# Side-chain replacements in a nanobody against ribosomal protein uL29

A helical surface crowded with charged and polar side chains poses a chemical problem: a binder must displace water from those groups, compensate them, and still find nonpolar surface to bury. The target here was bacterial large ribosomal subunit protein uL29, and the binder was a nanobody. All structures and outcomes came from computed models of the interface, not from experiment.

Target sequence: MKNYELREMDIAELKLQLQELNRTMFNLRYQKITNRLENNLRIRDVRREIARVNTIITEKTKSVERKA

Starting nanobody: QVQLVESGGGLVQAGGSLRLSCAVSGRIDSLFAMGWFRQAPGKEREFVAGIGLSIGYTYVADSAKGRFTISRDNAKNSVYLQMDSLKPEDTALYYCAATESPSLSRRRTAEGYDYWGQGTQVTVSS

Backbone model:
């Protein structure tokens, strides 16, 4: 249901969203190194979303290869 | 812990323009994204536009593409919705919203947002 929104994005949009998530992860890691991160679960949650986006990019890439 | 205050609504003729502002205060560094929603009388709240708060990636509903632009001013802790080529069907109460969730699947639905403003009325006359 709500997971379907991610799969409805094209590969180009997913890659742009991945850039947003990677910058977010960089900022969180910097906050952790400087002892300004109060909630380490935020890093885990972003890592999980990055993994989900990469999985969907891989699925879409394999779908295109099969049609070729 | 996050407060959102919308402004900039008003009455405008069809074809005109308005710029909505959303001032953000409180624990701003906990937010991953912000967006604009709207609700016309008798209709469900509808996603209009959103922006990621790291690199500023923007996404816009199909009904608003080419007419509305979302942007951000980090120095003023504000998010804007520039509305051009306004139509009577754009008449609605416009809400600013913000989320602490990194989930991309929830960025286009009201359930994905944790904080809401009180709304600013936009009325487009023919």
């Amino acid at each position: 249901m709500k997971n379907y929104e991610l799969r409805e994005m094209d590969i180009a949009e997913l890659k742009l969203q991945l850039q947003e998530l990677n910058r977010t992860m960089f900022n969180l890691r910097y906050q952790k190194i400087t002892n300004r991160l109060e909630n380490n679960l935020r890093i885990r949650d972003v890592r999980r979303e990055i993994a989900r986006v990469n999985t969907i990019i891989t699925e879409k890439t394999k779908s295109v290869e099969r049609k070729a | 812990q996050v407060q959102l205050v919308e402004s900039g609504g008003g009455l405008v003729q069809a074809g005109g323009s308005l710029r909505l502002s959303c001032a953000v205060s409180g624990r701003i560094d906990s937010l991953f994204a912000m967006g604009w929603f709207r609700q016309a009388p008798g209709k469900e709240r509808e996603f209009v536009a959103g922006i990621g708060l790291s690199i500023g990636y923007t996404y816009v509903a199909d009904s608003a593409k080419g007419r509305f632009t979302i942007s951000r001013d980090n120095a003023k802790n504000s998010v804007y919705l520039q509305m051009d080529s306004l139509k009577p069907e754009d008449t609605a109460l416009y809400y600013c919203a913000a989320t602490e969730s990194p989930s991309l699947s929830r960025r286009r639905t009201a359930e994905g947002y944790d904080y809401w403003g009180q709304g600013t009325q936009v009325t487009v006359s023919s």

Residues were numbered sequentially along each chain, without an antibody numbering scheme. In the starting model, the binder's CDR2 loop lay along target Glu13 to Thr24, its CDR1 reached target Thr24, Glu38, Arg42 and Val46, and its CDR3 met both of these helical stretches. Each mutant was built from, and compared with, the best design so far, called the template.

## F32W, S54Y and Y59T

The mutant carrying F32W, S54Y and Y59T was predicted to bind worse, and gave no reliable bound structure. Binder Phe32 had rested against target Thr24, Arg42 and Val46, Ser54 had hydrogen-bonded to target Glu20 and Thr24, and Tyr59 had only grazed target Gln17. Enlarging two contact residues may have crowded the interface, but no replacement could be blamed individually.

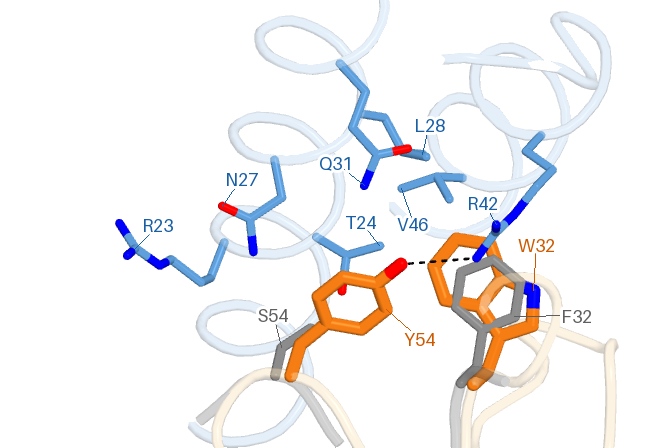
F32W and S54Y near target Arg23, Thr24, Arg42 and Val46, with old side chains gray, new ones orange and target residues blue. Dashes in these pictures mark polar contacts in a single prediction; the text counts only contacts that most of the models share.

## P102Y

Per the model, P102Y probably boosted affinity. In CDR3, proline had touched target Asp45 and Val46. Tyrosine kept both, reached target Thr24 and Arg42, and hydrogen-bonded to that arginine, while binder Phe32 traded target Arg42 and Val46 for Glu20 and Leu21. The ring appeared to fill space between the helices, and this mutant became the template.

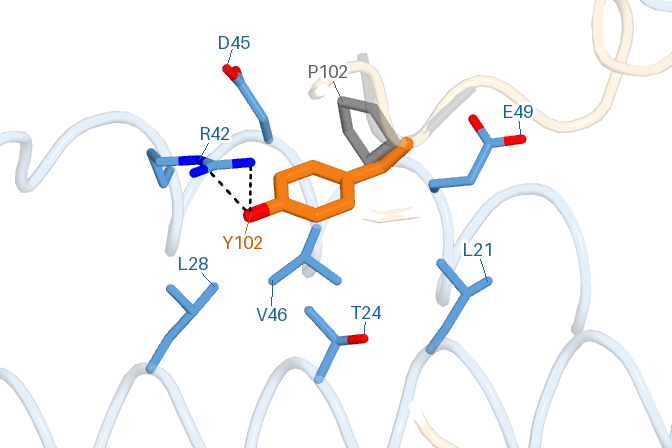
P102Y near target Thr24, Arg42, Asp45 and Val46.

## Y102S

Y102S made predicted binding weaker. Of the tyrosine's partners, serine retained only target Val46. A hydroxyl on so short a side chain apparently could not stand in for the ring.

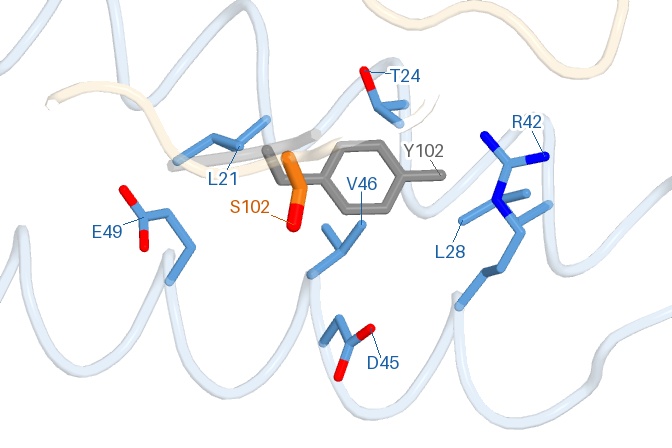
Y102S near target Thr24, Arg42, Asp45 and Val46.

## T109Y

The sequence containing T109Y was predicted to bind about as tightly as the template. Neither residue at this CDR3 position held a lasting contact with the target, and the replacement was not kept.

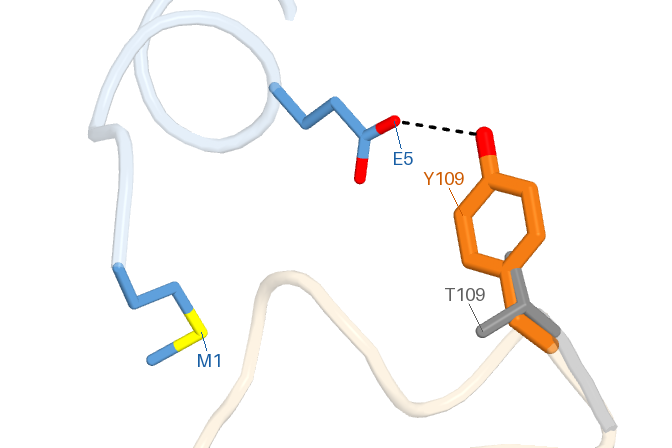
T109Y with target Met1 and Glu5.

## E100R, S103R and R106G

For the mutant combining E100R, S103R and R106G, predicted binding was far worse, with no dependable placement on the target. Binder Glu100 had made a backbone hydrogen bond to target Arg42, whereas Ser103 had only brushed target Glu49, and Arg106 target Met1 and Glu5. Repulsion between the new Arg100 and target Arg42 was one possible cause, as was a more flexible CDR3.

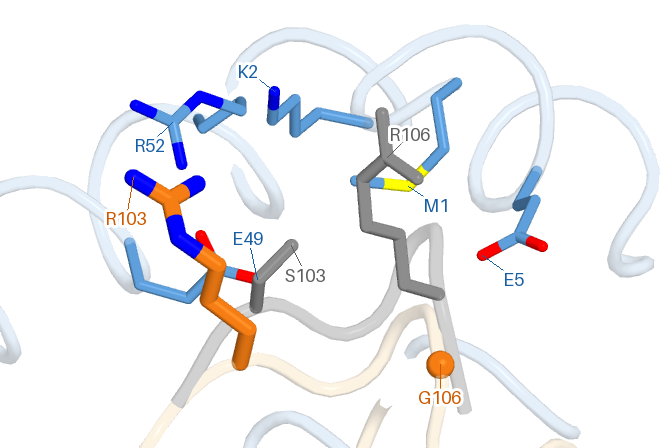
S103R and R106G near target Met1, Glu5, Glu49 and Arg52.

## S103H, L104I and T109Y

Together, S103H, L104I and T109Y probably raised affinity greatly, according to the model. Binder Ile104 kept the leucine's contacts with target Gln17 and Leu21 and its backbone hydrogen bond to Glu49, and added target Leu6, Met9 and Val53. Binder Tyr109 now lay against target Tyr4, whose backbone gained a hydrogen bond from binder Ser105. The new His103 stayed peripheral, near target Glu49 and Arg52.

A better fit of branched isoleucine into the nonpolar cluster was plausible, but the credit could not be assigned, and T109Y alone had been neutral. All three replacements entered the template.

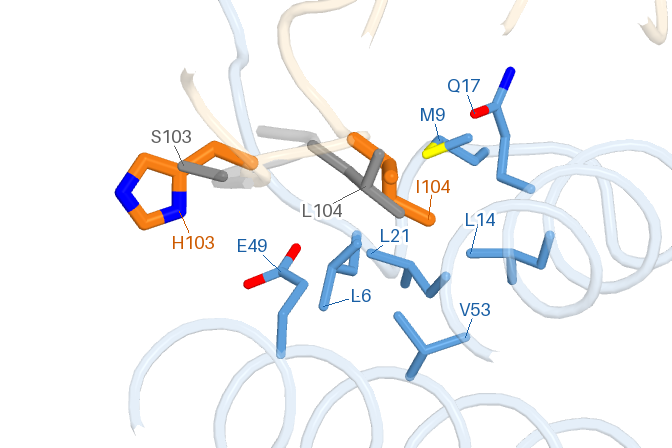
L104I and S103H near target Leu6, Met9, Leu21, Glu49 and Val53.

## G52L

G52L made computed binding far weaker, leaving no credible complex. This CDR2 glycine had only skimmed target Glu20. Leucine may have lacked room there, or disturbed the loop whose backbone bound that glutamate.

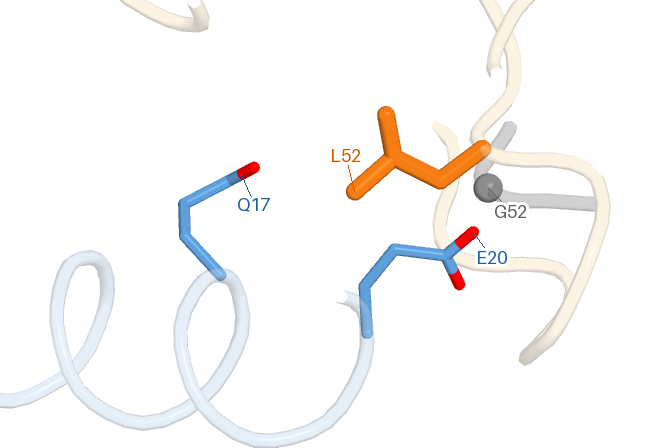
G52L near target Gln17 and Glu20.

## Y109R

The sequence containing Y109R bound more loosely in the prediction. Arginine left target Tyr4 for a salt bridge with target Glu5, which also engaged binder Ser105 and Arg106. Ser105 meanwhile lost its hold on Tyr4. Exposed ion pairs, which compete with water, seemed a poor exchange for the contacts around that ring.

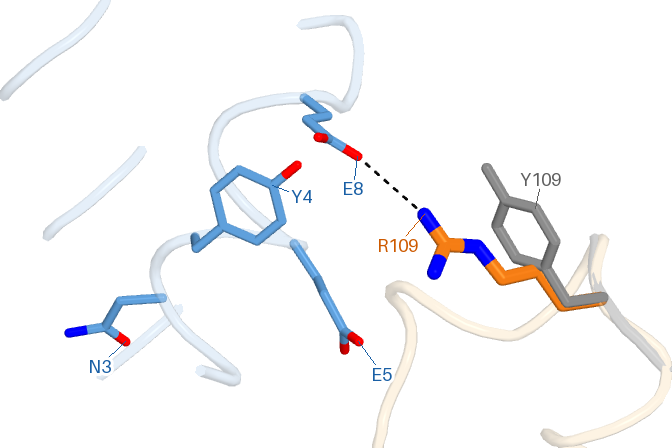
Y109R near target Tyr4 and Glu5.

## L53E, Y102R and Y109R

With L53E, Y102R and Y109R, the mutant was expected to bind far worse, and its position on the target was unresolved. Binder Leu53 had been at the fringe of target Glu20, Tyr102 against target Arg42, and Tyr109 against target Tyr4. The first two replacements risked pairing like charges, and the third had already been unfavorable alone.

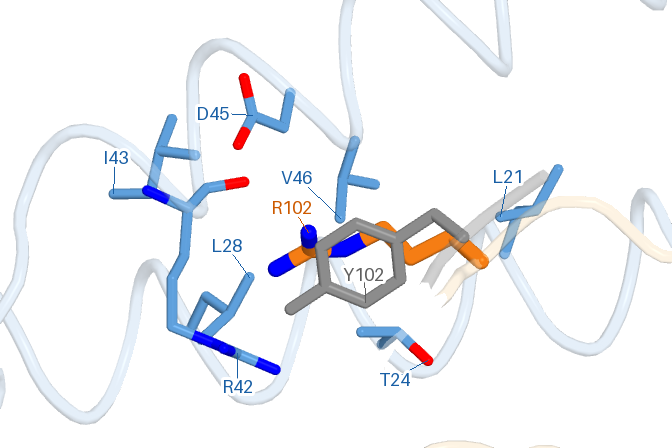
Y102R overlaid on the template's pose, near target Thr24, Arg42, Asp45 and Val46.

## R107L

Per the model, R107L probably increased affinity. Both residues at this CDR3 position merely grazed target Gln17, so direct contacts did not explain the gain. Elsewhere, binder Tyr57 shifted from target Gln19 toward Glu13 and Gln17, and binder Glu100 recovered a backbone hydrogen bond to target Arg42, although some other contacts lapsed. Leu107 was carried forward.

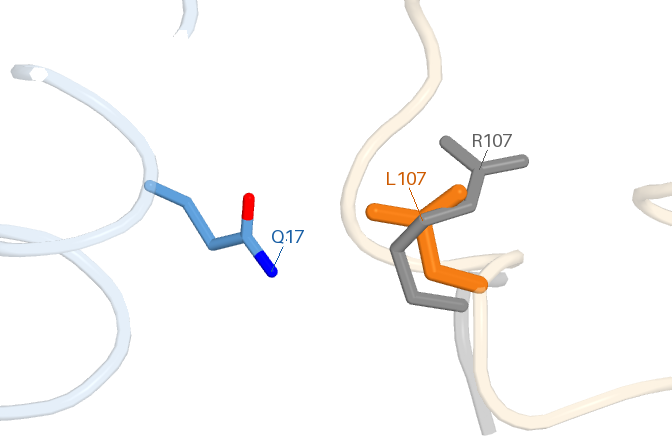
R107L beside target Gln17.

## D29N, G56I and S105V

D29N, G56I and S105V together made predicted binding far weaker, and no trustworthy complex emerged. Binder Asp29 had scarcely met target Gln31, but Gly56 had bonded through its backbone to target Glu20, and Ser105 to the backbone of target Tyr4. Isoleucine may have strained CDR2, and valine had no hydroxyl to offer, though the effects were not separated.

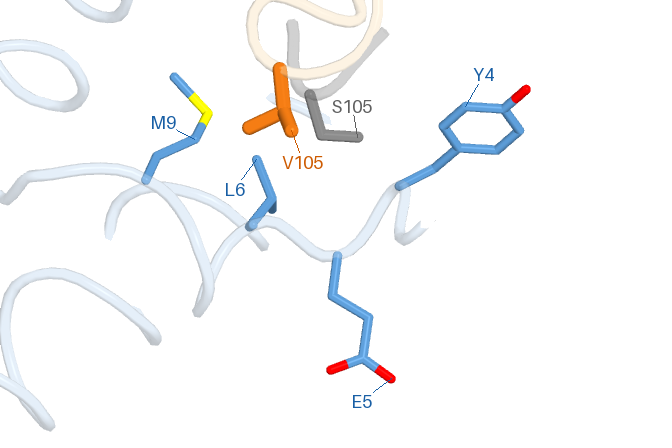
S105V overlaid on the template's pose, near target Tyr4, Glu5 and Leu6.

## Y57D

The sequence containing Y57D was predicted to bind far more loosely, without a well-defined bound arrangement. This CDR2 tyrosine had covered target Glu13, Leu16, Gln17 and Glu20. Aspartate removed that broad surface and would have brought negative charge near two glutamates, both likely penalties.

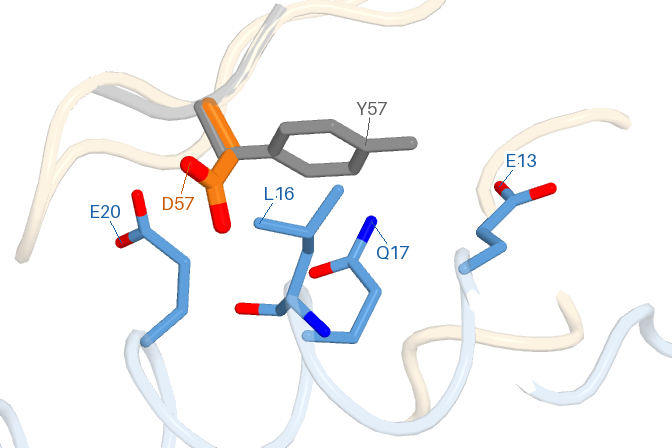
Y57D overlaid on the template's pose, near target Glu13, Leu16, Gln17 and Glu20.

## S105A, R108L and Y109E

The mutant with S105A, R108L and Y109E was computed to bind far worse. Binder Ala105 touched target Glu5 and Leu6 but lacked the serine's hydrogen bond to the target Tyr4 backbone. Binder Leu108 and Glu109 both met Tyr4, yet the salt bridges from binder Arg108 to target Glu13 and from binder Glu111 to target Lys2 were gone. Nonpolar contact apparently did not make up for these combined losses.

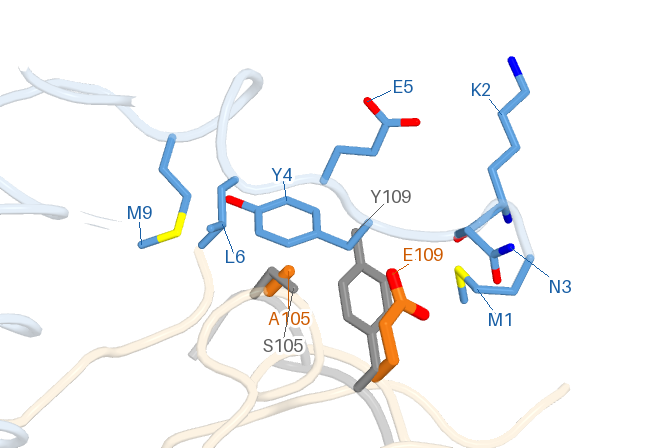
S105A and Y109E near target Lys2, Tyr4, Glu5 and Leu6.

## Y102F

Per the model, Y102F probably left affinity about the same. Phenylalanine still lay against target Thr24, Arg42, Asp45 and Val46, giving up the Arg42 hydrogen bond and the Glu49 contact. Taken with the serine result, this suggested that the ring mattered more than the hydroxyl. The template kept tyrosine.

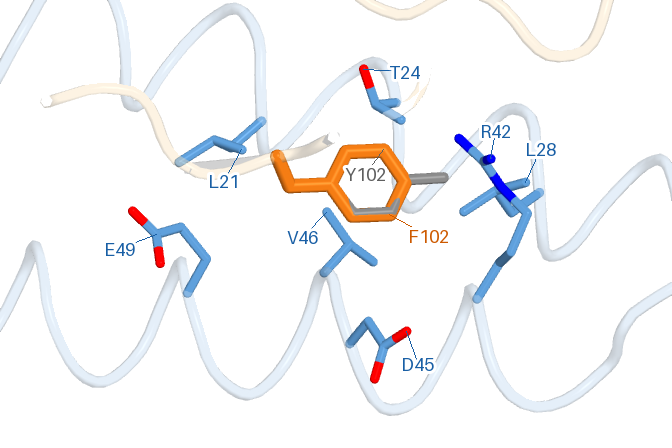
Y102F near target Thr24, Arg42, Asp45 and Val46.

## F32L

F32L made modelled binding far weaker. In CDR1, phenylalanine had spanned target Glu20, Leu21 and Thr24, while leucine reached only Thr24. Binder Tyr102 also lost its contact with Thr24 and its hydrogen bond to target Arg42, suggesting that the ring at 32 supported its neighbor.

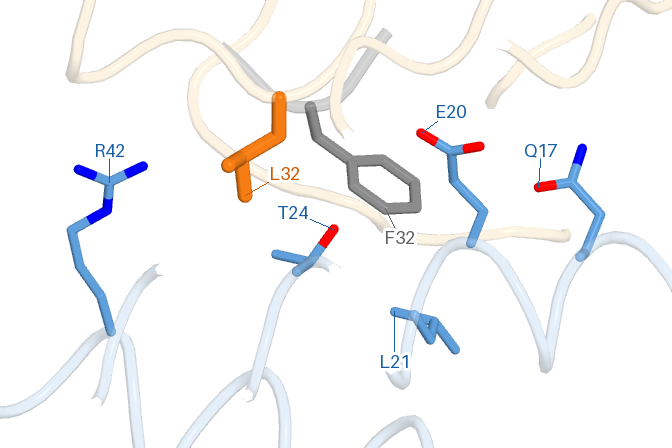
F32L near target Glu20, Leu21, Thr24 and Arg42.

## R27H

The sequence containing R27H had roughly unchanged predicted affinity. The CDR1 arginine had formed a salt bridge with target Glu38, and histidine found no stable partner. That ion pair, on a target loop, seemed to contribute little. Arg27 stayed in the template.

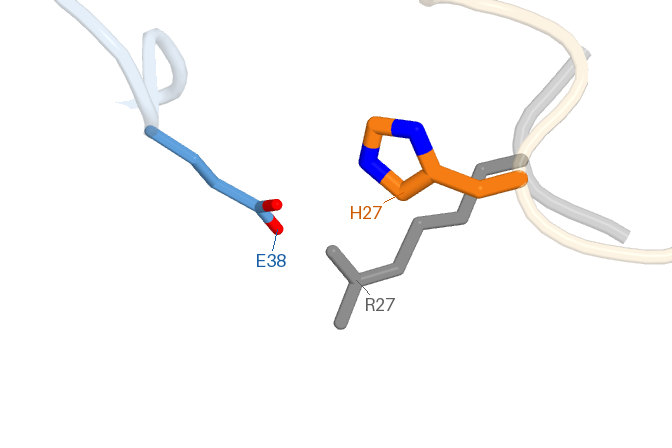
R27H with target Glu38.

## L107Q

The L107Q mutant was predicted to bind worse. Glutamine hydrogen-bonded to target Gln17, which leucine had only brushed, but binder Glu111 lost its hydrogen bond to target Tyr4. Since leucine had also outperformed arginine, the position may have preferred a nonpolar side chain.

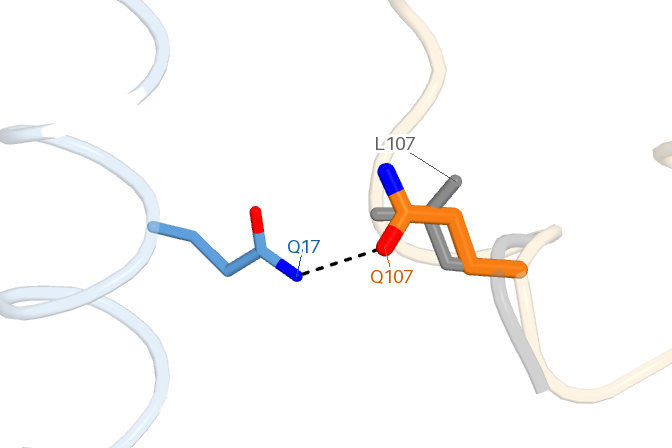
L107Q beside target Gln17.

## F32W

By the model's estimate, F32W probably lowered affinity. Tryptophan kept target Leu21 and Thr24 and hydrogen-bonded to the latter, but lost target Glu20. Binder Glu100 and Tyr102 also shed contacts, with target Arg42 and Glu49 respectively. With smaller and larger residues both unfavorable, the site appeared sized for phenylalanine.

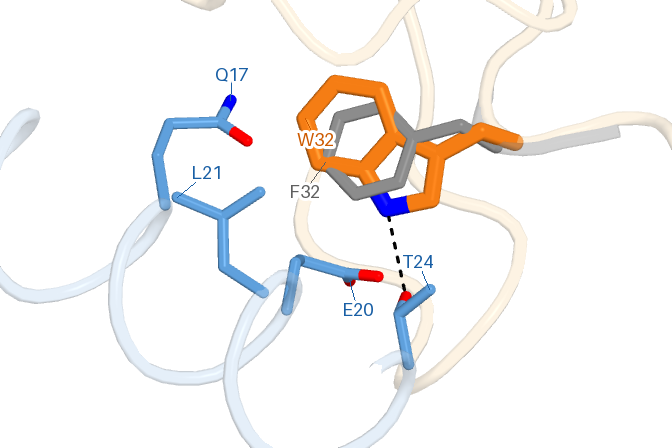
F32W near target Glu20, Leu21 and Thr24.

## S54T, I104K and Y109D

S54T, I104K and Y109D together made expected binding far weaker, and the complex could not be modelled reliably. Binder Ser54 had hydrogen-bonded to target Glu20 and Thr24, Ile104 had filled the cluster around target Leu6, Met9, Leu21 and Val53, and Tyr109 had covered target Tyr4. Burying lysine in that cluster was a likely cost, though it was not tested alone.

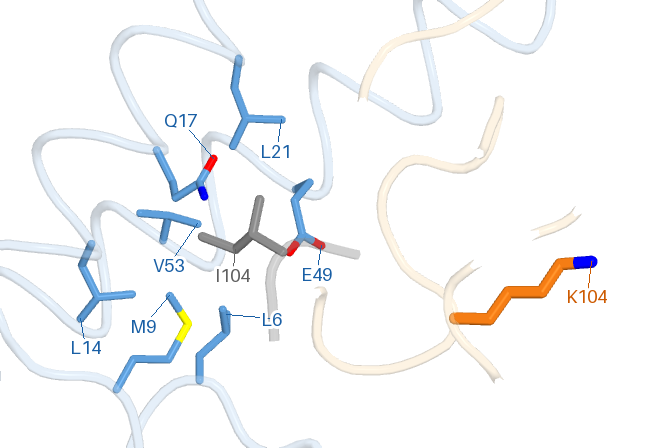
I104K overlaid on the template's pose, near target Leu6, Met9, Leu21 and Val53.

## The resulting design

The best design was the R107L mutant, which carried P102Y, S103H, L104I, R107L and T109Y, all in CDR3. Its interface was modelled with confidence, and its predicted binding was far better than that of the starting nanobody.

Final sequence: QVQLVESGGGLVQAGGSLRLSCAVSGRIDSLFAMGWFRQAPGKEREFVAGIGLSIGYTYVADSAKGRFTISRDNAKNSVYLQMDSLKPEDTALYYCAATESYHISRLRYAEGYDYWGQGTQVTVSS

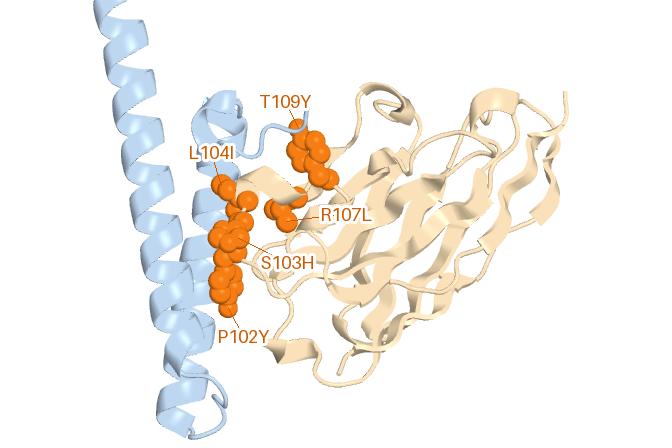
The whole final complex, with the target pale blue, the binder pale orange and side chains that differ from the start as orange spheres.

## What this target wanted from a binder

The predictions favored well-fitted aromatic and aliphatic side chains. On the binder, these were phenylalanine at 32 against target Leu21 and Thr24, tyrosine or phenylalanine at 102 across target Arg42 and Val46, and tyrosine at 57 along target Leu16 and Gln17. Isoleucine at 104 occupied the target's nonpolar cluster, though it was favored only as part of a combination. In that setting, tyrosine at 109 against target Tyr4 was preferred to arginine, and leucine was the best residue tried at 107.

Polar anchors surrounded this core: the CDR2 backbone at target Glu20, binder Ser105 at target Tyr4, and binder Arg108 at target Glu13. The models argued against bulk at binder Gly52, resizing Phe32, shrinking the ring at 102 and placing an acid at 57. Less directly, they disfavored charges at 102 and 104. A new hydrogen bond or salt bridge did not improve predicted affinity when established contacts were lost with it.